Designing a nanobody against a Cheoctovirus TUDOR domain protein

The target was the Hypervirulence associated protein TUDOR domain-containing protein from Cheoctovirus: MSKFKVGDTVIVEASYNESRWGGRKSWEDKVARVGRKYLYLHGDGRKAFDVETGVQKTEYSGSARTVWTPEDWRASQHRKAVAEAIP

The starting nanobody, numbered sequentially along its chain: QVQLVESGGGLVQAGGSLRLSCAASGRTLSDYTVGWFRQAPGKEREIVGAIRFSTGVAYYADSVRGRVTISRDYAQNTVYLQMNSLKPEDTAVYYCAAVEHVGHAIQIGPNNYDYWGQGTQVTVSS

In silico complex, binder last:
């Protein structure tokens, strides 16, 4: 059962290629459709995200975005901040 | 705090199979996502796949889908990469890497990973 439902707000994490060129790192979007294996977002309904991994299905992994619940995204950013603070 | 050591690399003919191992010490991998990356000469490091150790949920890059399987062994604190139907373009140094996971999403960018092994060479001949 997917943890995402139609209408949910999600955080989209930019792909590796997008993030290293100085572009936007993350942004909000909303879930437009949820299938058995993939979900789709309002911002671009052609991009499919795996419901189990959050990873965009792409031919080239450096172009894949990732979706997160807002709670998971916040916790992920806290983990990064703590890890960077450890000498 | 986590040390990773890859093993199992070598020379193999096209069409063959190889199993790589990533043994971890220092900490159990139970709180980690383990990624397999590869780097061919003159190319950037790219993800092959990753596994969330606690759940076994795995991501596979499209270029290897259907040919590789990532698995884990709790008792040995080890992650495996089984590669089948190998092609010359699979020739690379293969690295395992780890990052403490949060939530269910799989990190796929190399910059998201904190701990890295030294790599094991895989060479696929025609």
């Amino acid at each position: 059962m997917s943890k995402f439902k139609v209408g949910d707000t999600v955080i989209v994490e930019a792909s590796y290629n997008e993030s290293r060129w100085g572009g936007r790192k993350s942004w909000e979007d909303k879930v437009a459709r949820v299938g058995r294996k993939y979900l789709y977002l309002h911002g671009d309904g052609r991009k499919a995200f795996d419901v189990e991994t959050g990873v965009q299905k792409t031919e080239y992994s450096g172009s894949a975005r990732t979706v997160w619940t807002p709670e998971d995204w916040r916790a992920s950013q806290h983990r990064k901040a703590v890890a960077e603070a450890i000498p | 705090q986590v040390q990773l050591v890859e093993s199992g690399g070598g020379l193999v003919q096209a069409g063959g199979s190889l199993r790589l191992s990533c043994a971890a010490s220092g900490r159990t991998l139970s709180d980690y996502t383990v990624g397999w990356f590869r780097q061919a000469p003159g190319k950037e490091r790219e993800i092959v796949g990753a596994i969330r150790f606690s759940t076994g949920v795995a991501y596979y890059a499209d270029s290897v889908r259907g040919r590789v399987t990532i698995s884990r062994d709790y008792a040995q604190n080890t992650v495996y990469l089984q590669m089948n139907s190998l092609k010359p373009e699979d020739t690379a140094v293969y690295y395992c890497a780890a990052v403490e996971h949060v939530g269910h999403a799989i990190q796929i960018g190399p910059n998201n990973y904190d701990y890295w092994g030294q790599g094991t060479q895989v060479t696929v001949s025609s």

All structures and outcomes here were predicted by computation, and none was measured.

Step 1. Relative to the starting design, changing V to D at position 102, N to S at 111 and D to P at 114 made the predicted interaction much weaker. In CDR3, V102 had rested against the target's helical residues A75, S76 and R79, N111 had touched its Y16, and D114 had formed a salt bridge with its R79. The variant could not be placed reliably. Burying a charge at 102 may have been costly, but the changes were not separated.

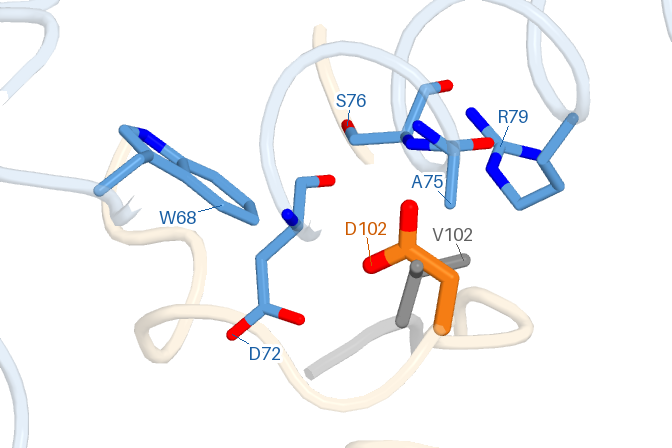
V to D at 102, overlaid on the earlier pose near target D72, A75, S76 and R79, with the old side chain gray, the new one orange and target residues blue. Here and below, any dashes link polar atoms that lie close in one sampled model; the discussion ignores those that don't recur across predictions.

Step 2. With A to P at position 105, P to G at 110 and N to Q at 111, the modelled complex seemed far more loosely bound. A105 had lain against target W68, and P110 and N111 against target Y16. No dependable pose emerged. Proline restricts a backbone and glycine frees it, so CDR3 may have lost the shape that reached these aromatic rings.

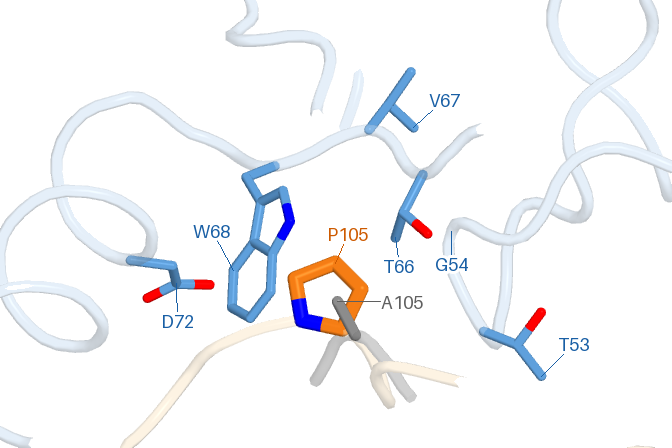
A to P at 105, overlaid on the earlier pose near target T66, V67 and W68.

Step 3. When Y to R at position 59, H to S at 104 and I to V at 106 went into the binder, predicted affinity fell sharply. Y59, in CDR2, had covered target V55, H104 had met target K3 and F4, and I106 had lain against target T53, with their backbones hydrogen-bonded. The variant's placement was too uncertain to show which change mattered.

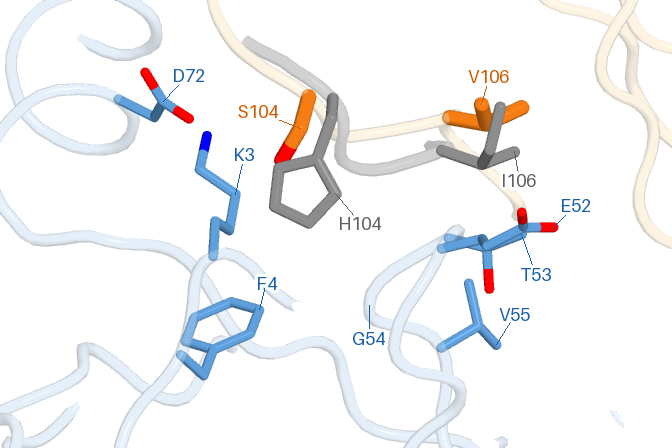
H to S at 104 and I to V at 106, overlaid on the earlier pose near target K3, F4, T53 and V55.

Step 4. E to L at position 100, G to D at 103 and P to R at 110 gave a much worse predicted binder. E100 had leaned on target R79, G103 had grazed target D72, and P110 had met target Y16. Again no trustworthy pose was found. An aspartate beside target D72 could have been repelled, although that change was never tested alone.

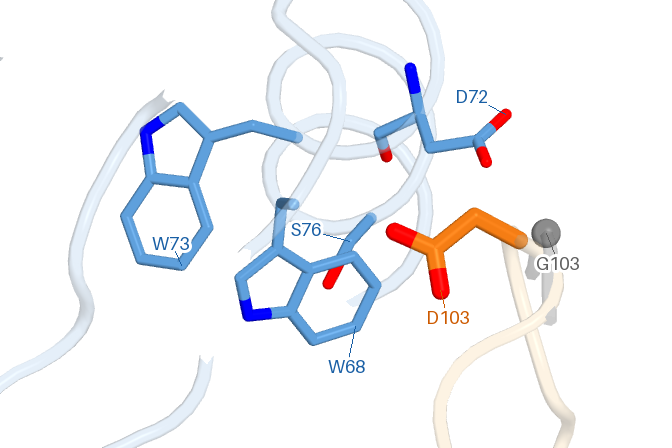
G to D at 103, overlaid on the earlier pose near target W68, D72, W73 and S76.

Step 5. In silico, V to A at position 102 lowered affinity greatly. Alanine still met target A75 and S76 but no longer reached R79. Binder H104 gained a backbone hydrogen bond to target D72, while framework D62 lost its salt bridge to target K57. Valine's extra methyl groups probably filled space against the helix. The starting design remained the running best.

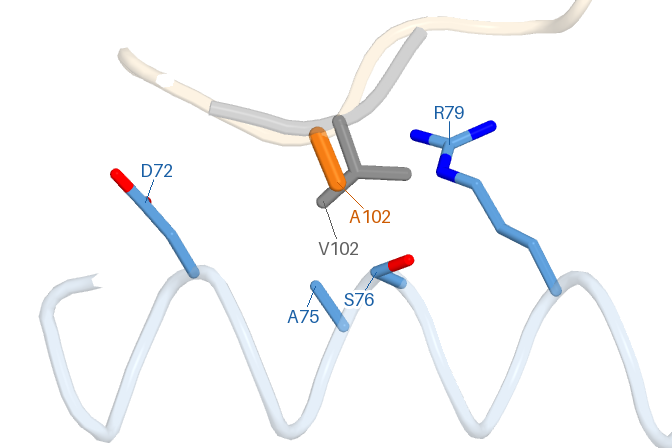
V to A at 102, with target D72, A75, S76 and R79.

Step 6. Relative to the running best, D to V at position 114 made the predicted interaction stronger. The salt bridge with target R79 gave way to contact with A83 and E84, farther along the helix. Binder V102 now also reached target D72, and hydrogen bonds involving backbone linked binder Q1 to target P87 and binder N111 to target K80. The binder lost D62's salt bridge and H104's contact with target F4. A compact nonpolar group apparently suited this spot better than a negative charge near target E84. V114 was carried forward.

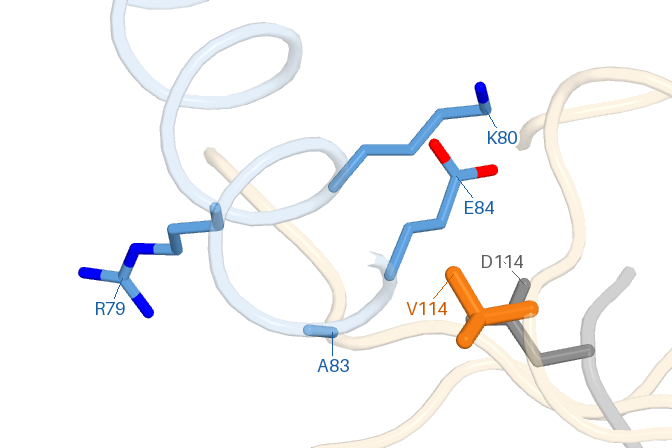
D to V at 114, with target R79, K80, A83 and E84.

Step 7. With I to L at position 106, the modelled complex seemed about as tightly bound. Leucine kept both the contact and the backbone hydrogen bond with target T53, as might be expected of a similar side chain on the same main chain. Binder Q1 lost its bond to target P87, and binder I108 its contact with target A64, at no evident cost. I106 stayed.

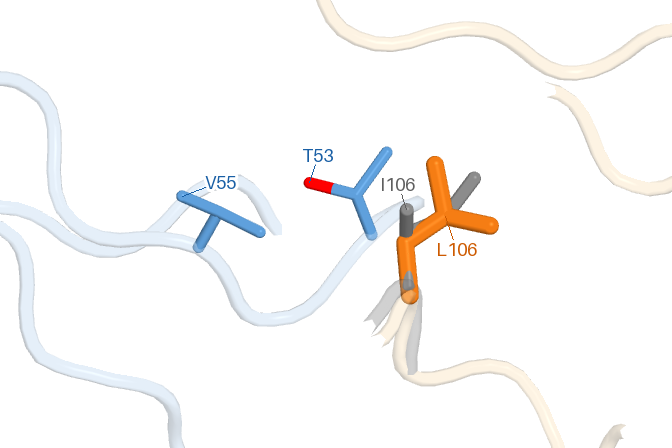
I to L at 106, with target T53 and V55.

Step 8. When V to L at position 102, H to F at 104 and Q to G at 107 were introduced, predicted affinity fell. F104 traded target K3 for F4, V51 through G54 and V67, and made a backbone hydrogen bond to target D72. However, L102 had no stable hold on the helix, G107 only brushed target W68, and binder P110 left target Y16. The broader contact at 104 may have come at the expense of the rest of the loop, and the set was dropped.

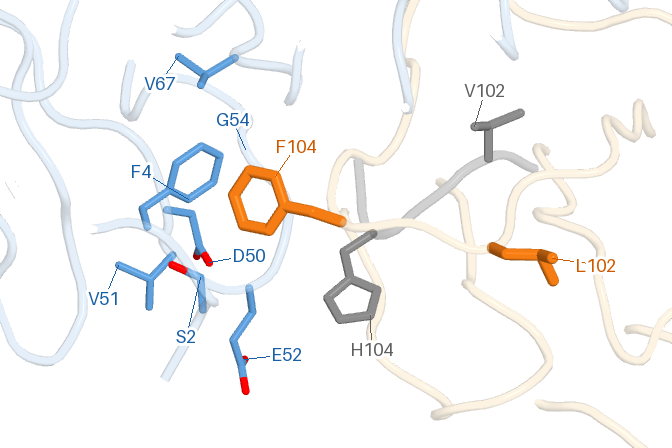
H to F at 104 and V to L at 102, with target F4, V51, E52, G54 and V67.

Step 9. V to T at position 57, Y to Q at 59 and I to L at 106 produced a far worse predicted binder. Position 57 lost its faint contact with target E52 and T53. Q59 still met target V55 and added a hydrogen bond to target T53, while L106 kept the old contacts. Since L106 alone had been neutral, suspicion fell on the CDR2 changes, perhaps the loss of the tyrosine ring over nonpolar V55.

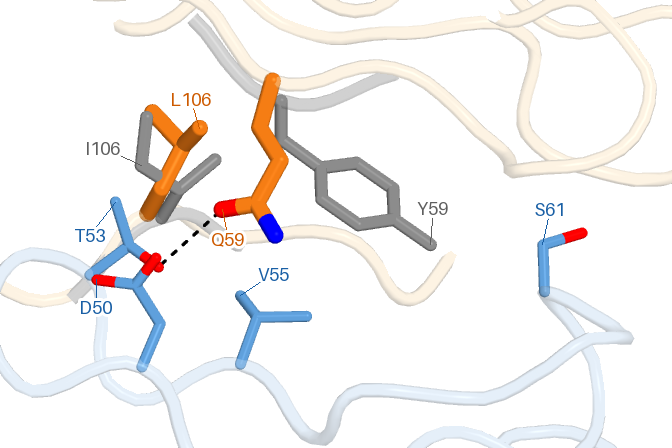
I to L at 106 and Y to Q at 59, with target D50, T53, V55 and S61.

Step 10. In silico, G to N at position 109 raised affinity. Glycine had made no lasting contact, whereas asparagine lay against target Y16. Binder N112 also settled against target K80, although Q107 loosened from target W68 and N111 lost its bond to target K80. The new side chain plausibly covered more of the tyrosine ring and made the loop less flexible. N109 joined V114 in the running best.

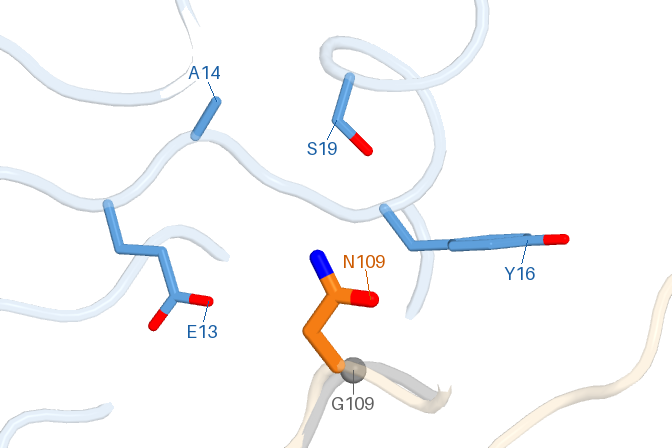
G to N at 109, with target E13, A14, Y16 and S19.

Step 11. Relative to the running best, H to G at position 104 made the predicted interaction much weaker. Histidine had rested against target K3, but glycine only skimmed K3, E52, T53 and D72. Binder V114 also lost target E84. Removing the ring probably left a gap and loosened the loop.

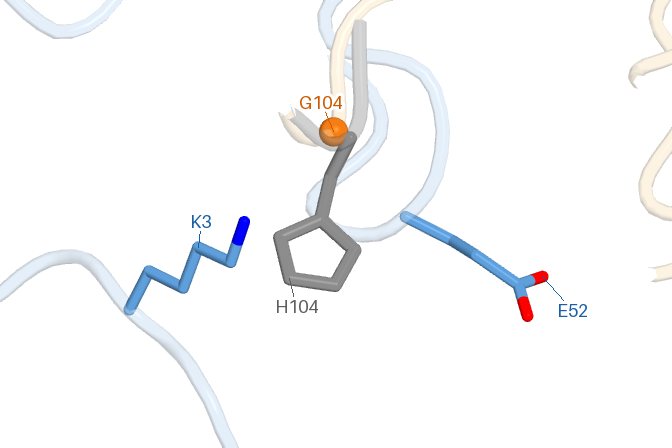
H to G at 104, with target K3 and E52.

Step 12. With H to D at position 101, the modelled complex seemed far more loosely bound. Histidine had hardly met target R79, and the variant gained a backbone hydrogen bond to it, while binder V114 lost target E84. These small shifts did not explain so large a drop.

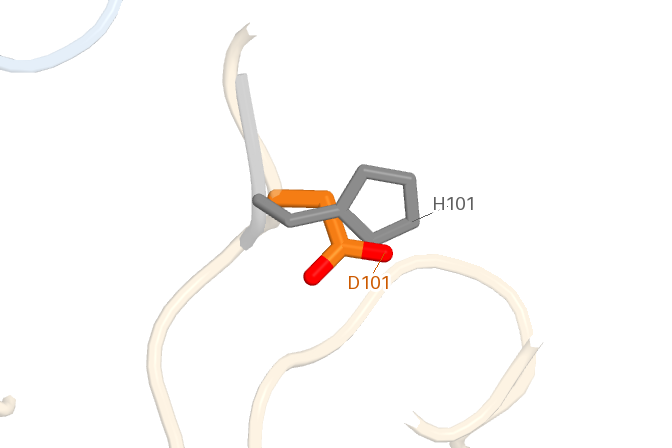
H to D at 101, with no target residue near enough to be drawn.

Step 13. When N to Y at position 112 went into the binder, predicted affinity fell steeply. Tyrosine kept the hydrogen bond to target E13 and the contact with target K80, and added a bond to target Q77. Elsewhere, binder E44 lost a hydrogen bond to target Y16, I108 lost target A64, and V114 lost target K80. The larger ring may have nudged the binder out of its seat.

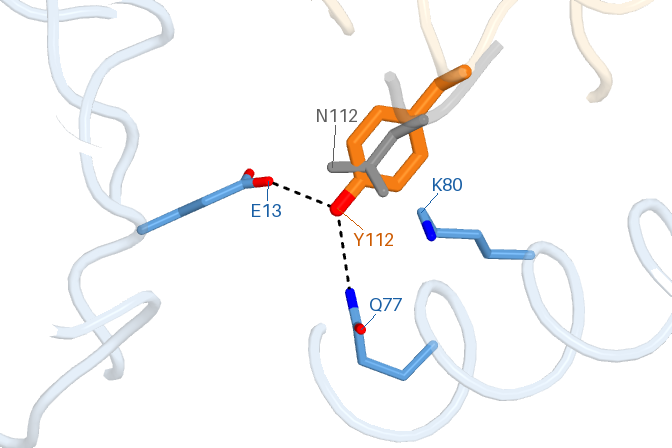
N to Y at 112, with target E13, Q77 and K80.

Step 14. G to N at position 103, N to D at 111 and V to L at 114 made a much worse predicted binder. N103 hydrogen-bonded to target D72, which glycine had only grazed, and binder D62 and H104 gained hydrogen bonds too. But D111 largely withdrew from target Y16, and L114 kept target A83 while losing K80 and E84. The lost packing may have outweighed the new bonds, though no single change could be blamed.

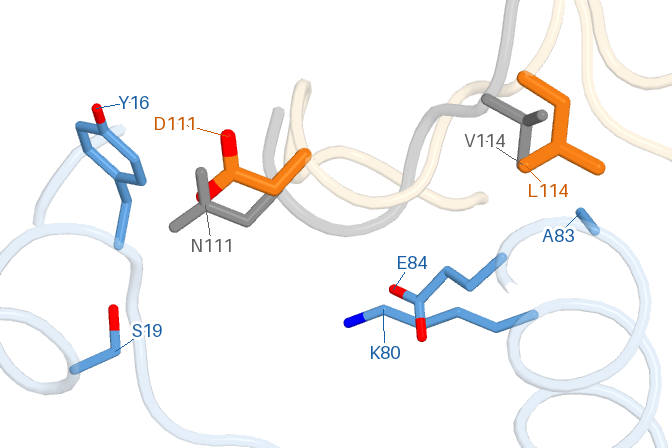
V to L at 114 and N to D at 111, with target Y16, S19, K80, A83 and E84.

Step 15. In silico, Y to F at position 115 left affinity about the same. Either ring made only glancing contact with target A83, so the hydroxyl apparently contributed little. Y115 stayed.

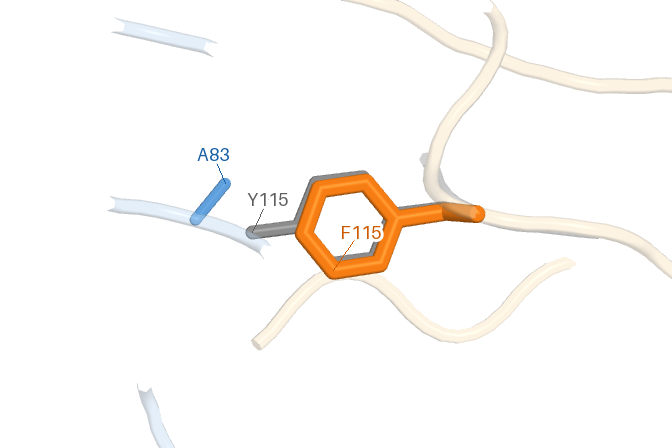
Y to F at 115, with target A83.

Step 16. Relative to the running best, E to P at position 100, A to T at 105 and Q to R at 107 made the predicted interaction stronger. P100 kept target R79 and added A83. T105 kept target W68, reached G54 and T66, and hydrogen-bonded to the backbone of V67. Where glutamine had only brushed target E13 and W68, R107 formed a salt bridge with E13, lay against W68 and hydrogen-bonded to Q77. Binder V102 gained a backbone bond to target S76, while E44 lost packing with target R20 and V114 with target K80. Arginine's length and charge seemed well matched to a tryptophan beside a glutamate, but the credit belonged to the set, and all three were kept.

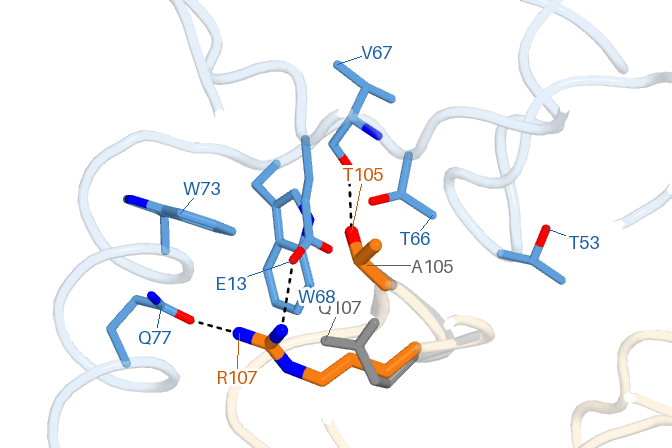
A to T at 105 and Q to R at 107, with target E13, T66, V67, W68 and Q77.

The best design carried P100, T105, R107, N109 and V114. It had a confidently modelled interface and was predicted to bind far better than the start: QVQLVESGGGLVQAGGSLRLSCAASGRTLSDYTVGWFRQAPGKEREIVGAIRFSTGVAYYADSVRGRVTISRDYAQNTVYLQMNSLKPEDTAVYYCAAVPHVGHTIRINPNNYVYWGQGTQVTVSS

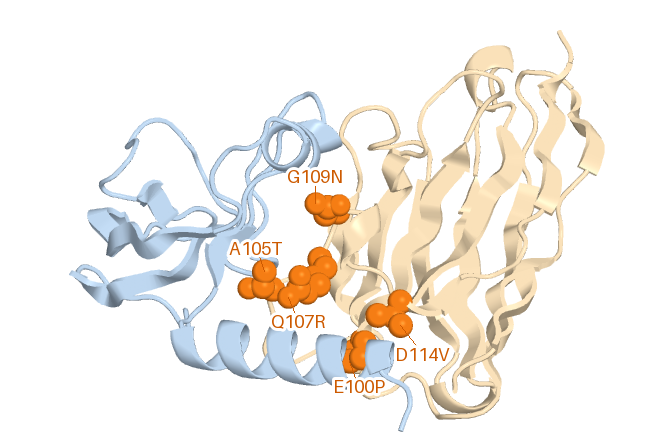
The final complex, with the target pale blue, the binder pale orange and the side chains that differ from the start as orange spheres.

The predictions favored an interface carried mainly by CDR3. Along the target helix from D72 to E84, they favored compact nonpolar side chains: valine at binder positions 102 and 114, each supported by a single change, and proline at 100. Around target W68 and E13, they favored a small hydrogen-bonding residue at 105 and a long positive one at 107, though these were tested only together with P100. Target Y16 was best served by asparagine at 109 beside proline at 110. The best design also kept histidine at 104 against target K3 and F4, and asparagine at 112 bonded to target E13. Position 106 accepted isoleucine or leucine, with its backbone paired to target T53. Outside CDR3, binder Y59 and I108's partner, target V55, stayed in contact, and framework E44 kept a salt bridge with target R20.

The predictions disfavored shrinking the side chain at 102 or 104, placing aspartate at 101 and enlarging 112 to tyrosine. Every set that replaced Y59, P110 or N111 also fared poorly, though none isolated those positions. Extra hydrogen bonds were no guarantee of better predicted binding, especially when packing was lost elsewhere.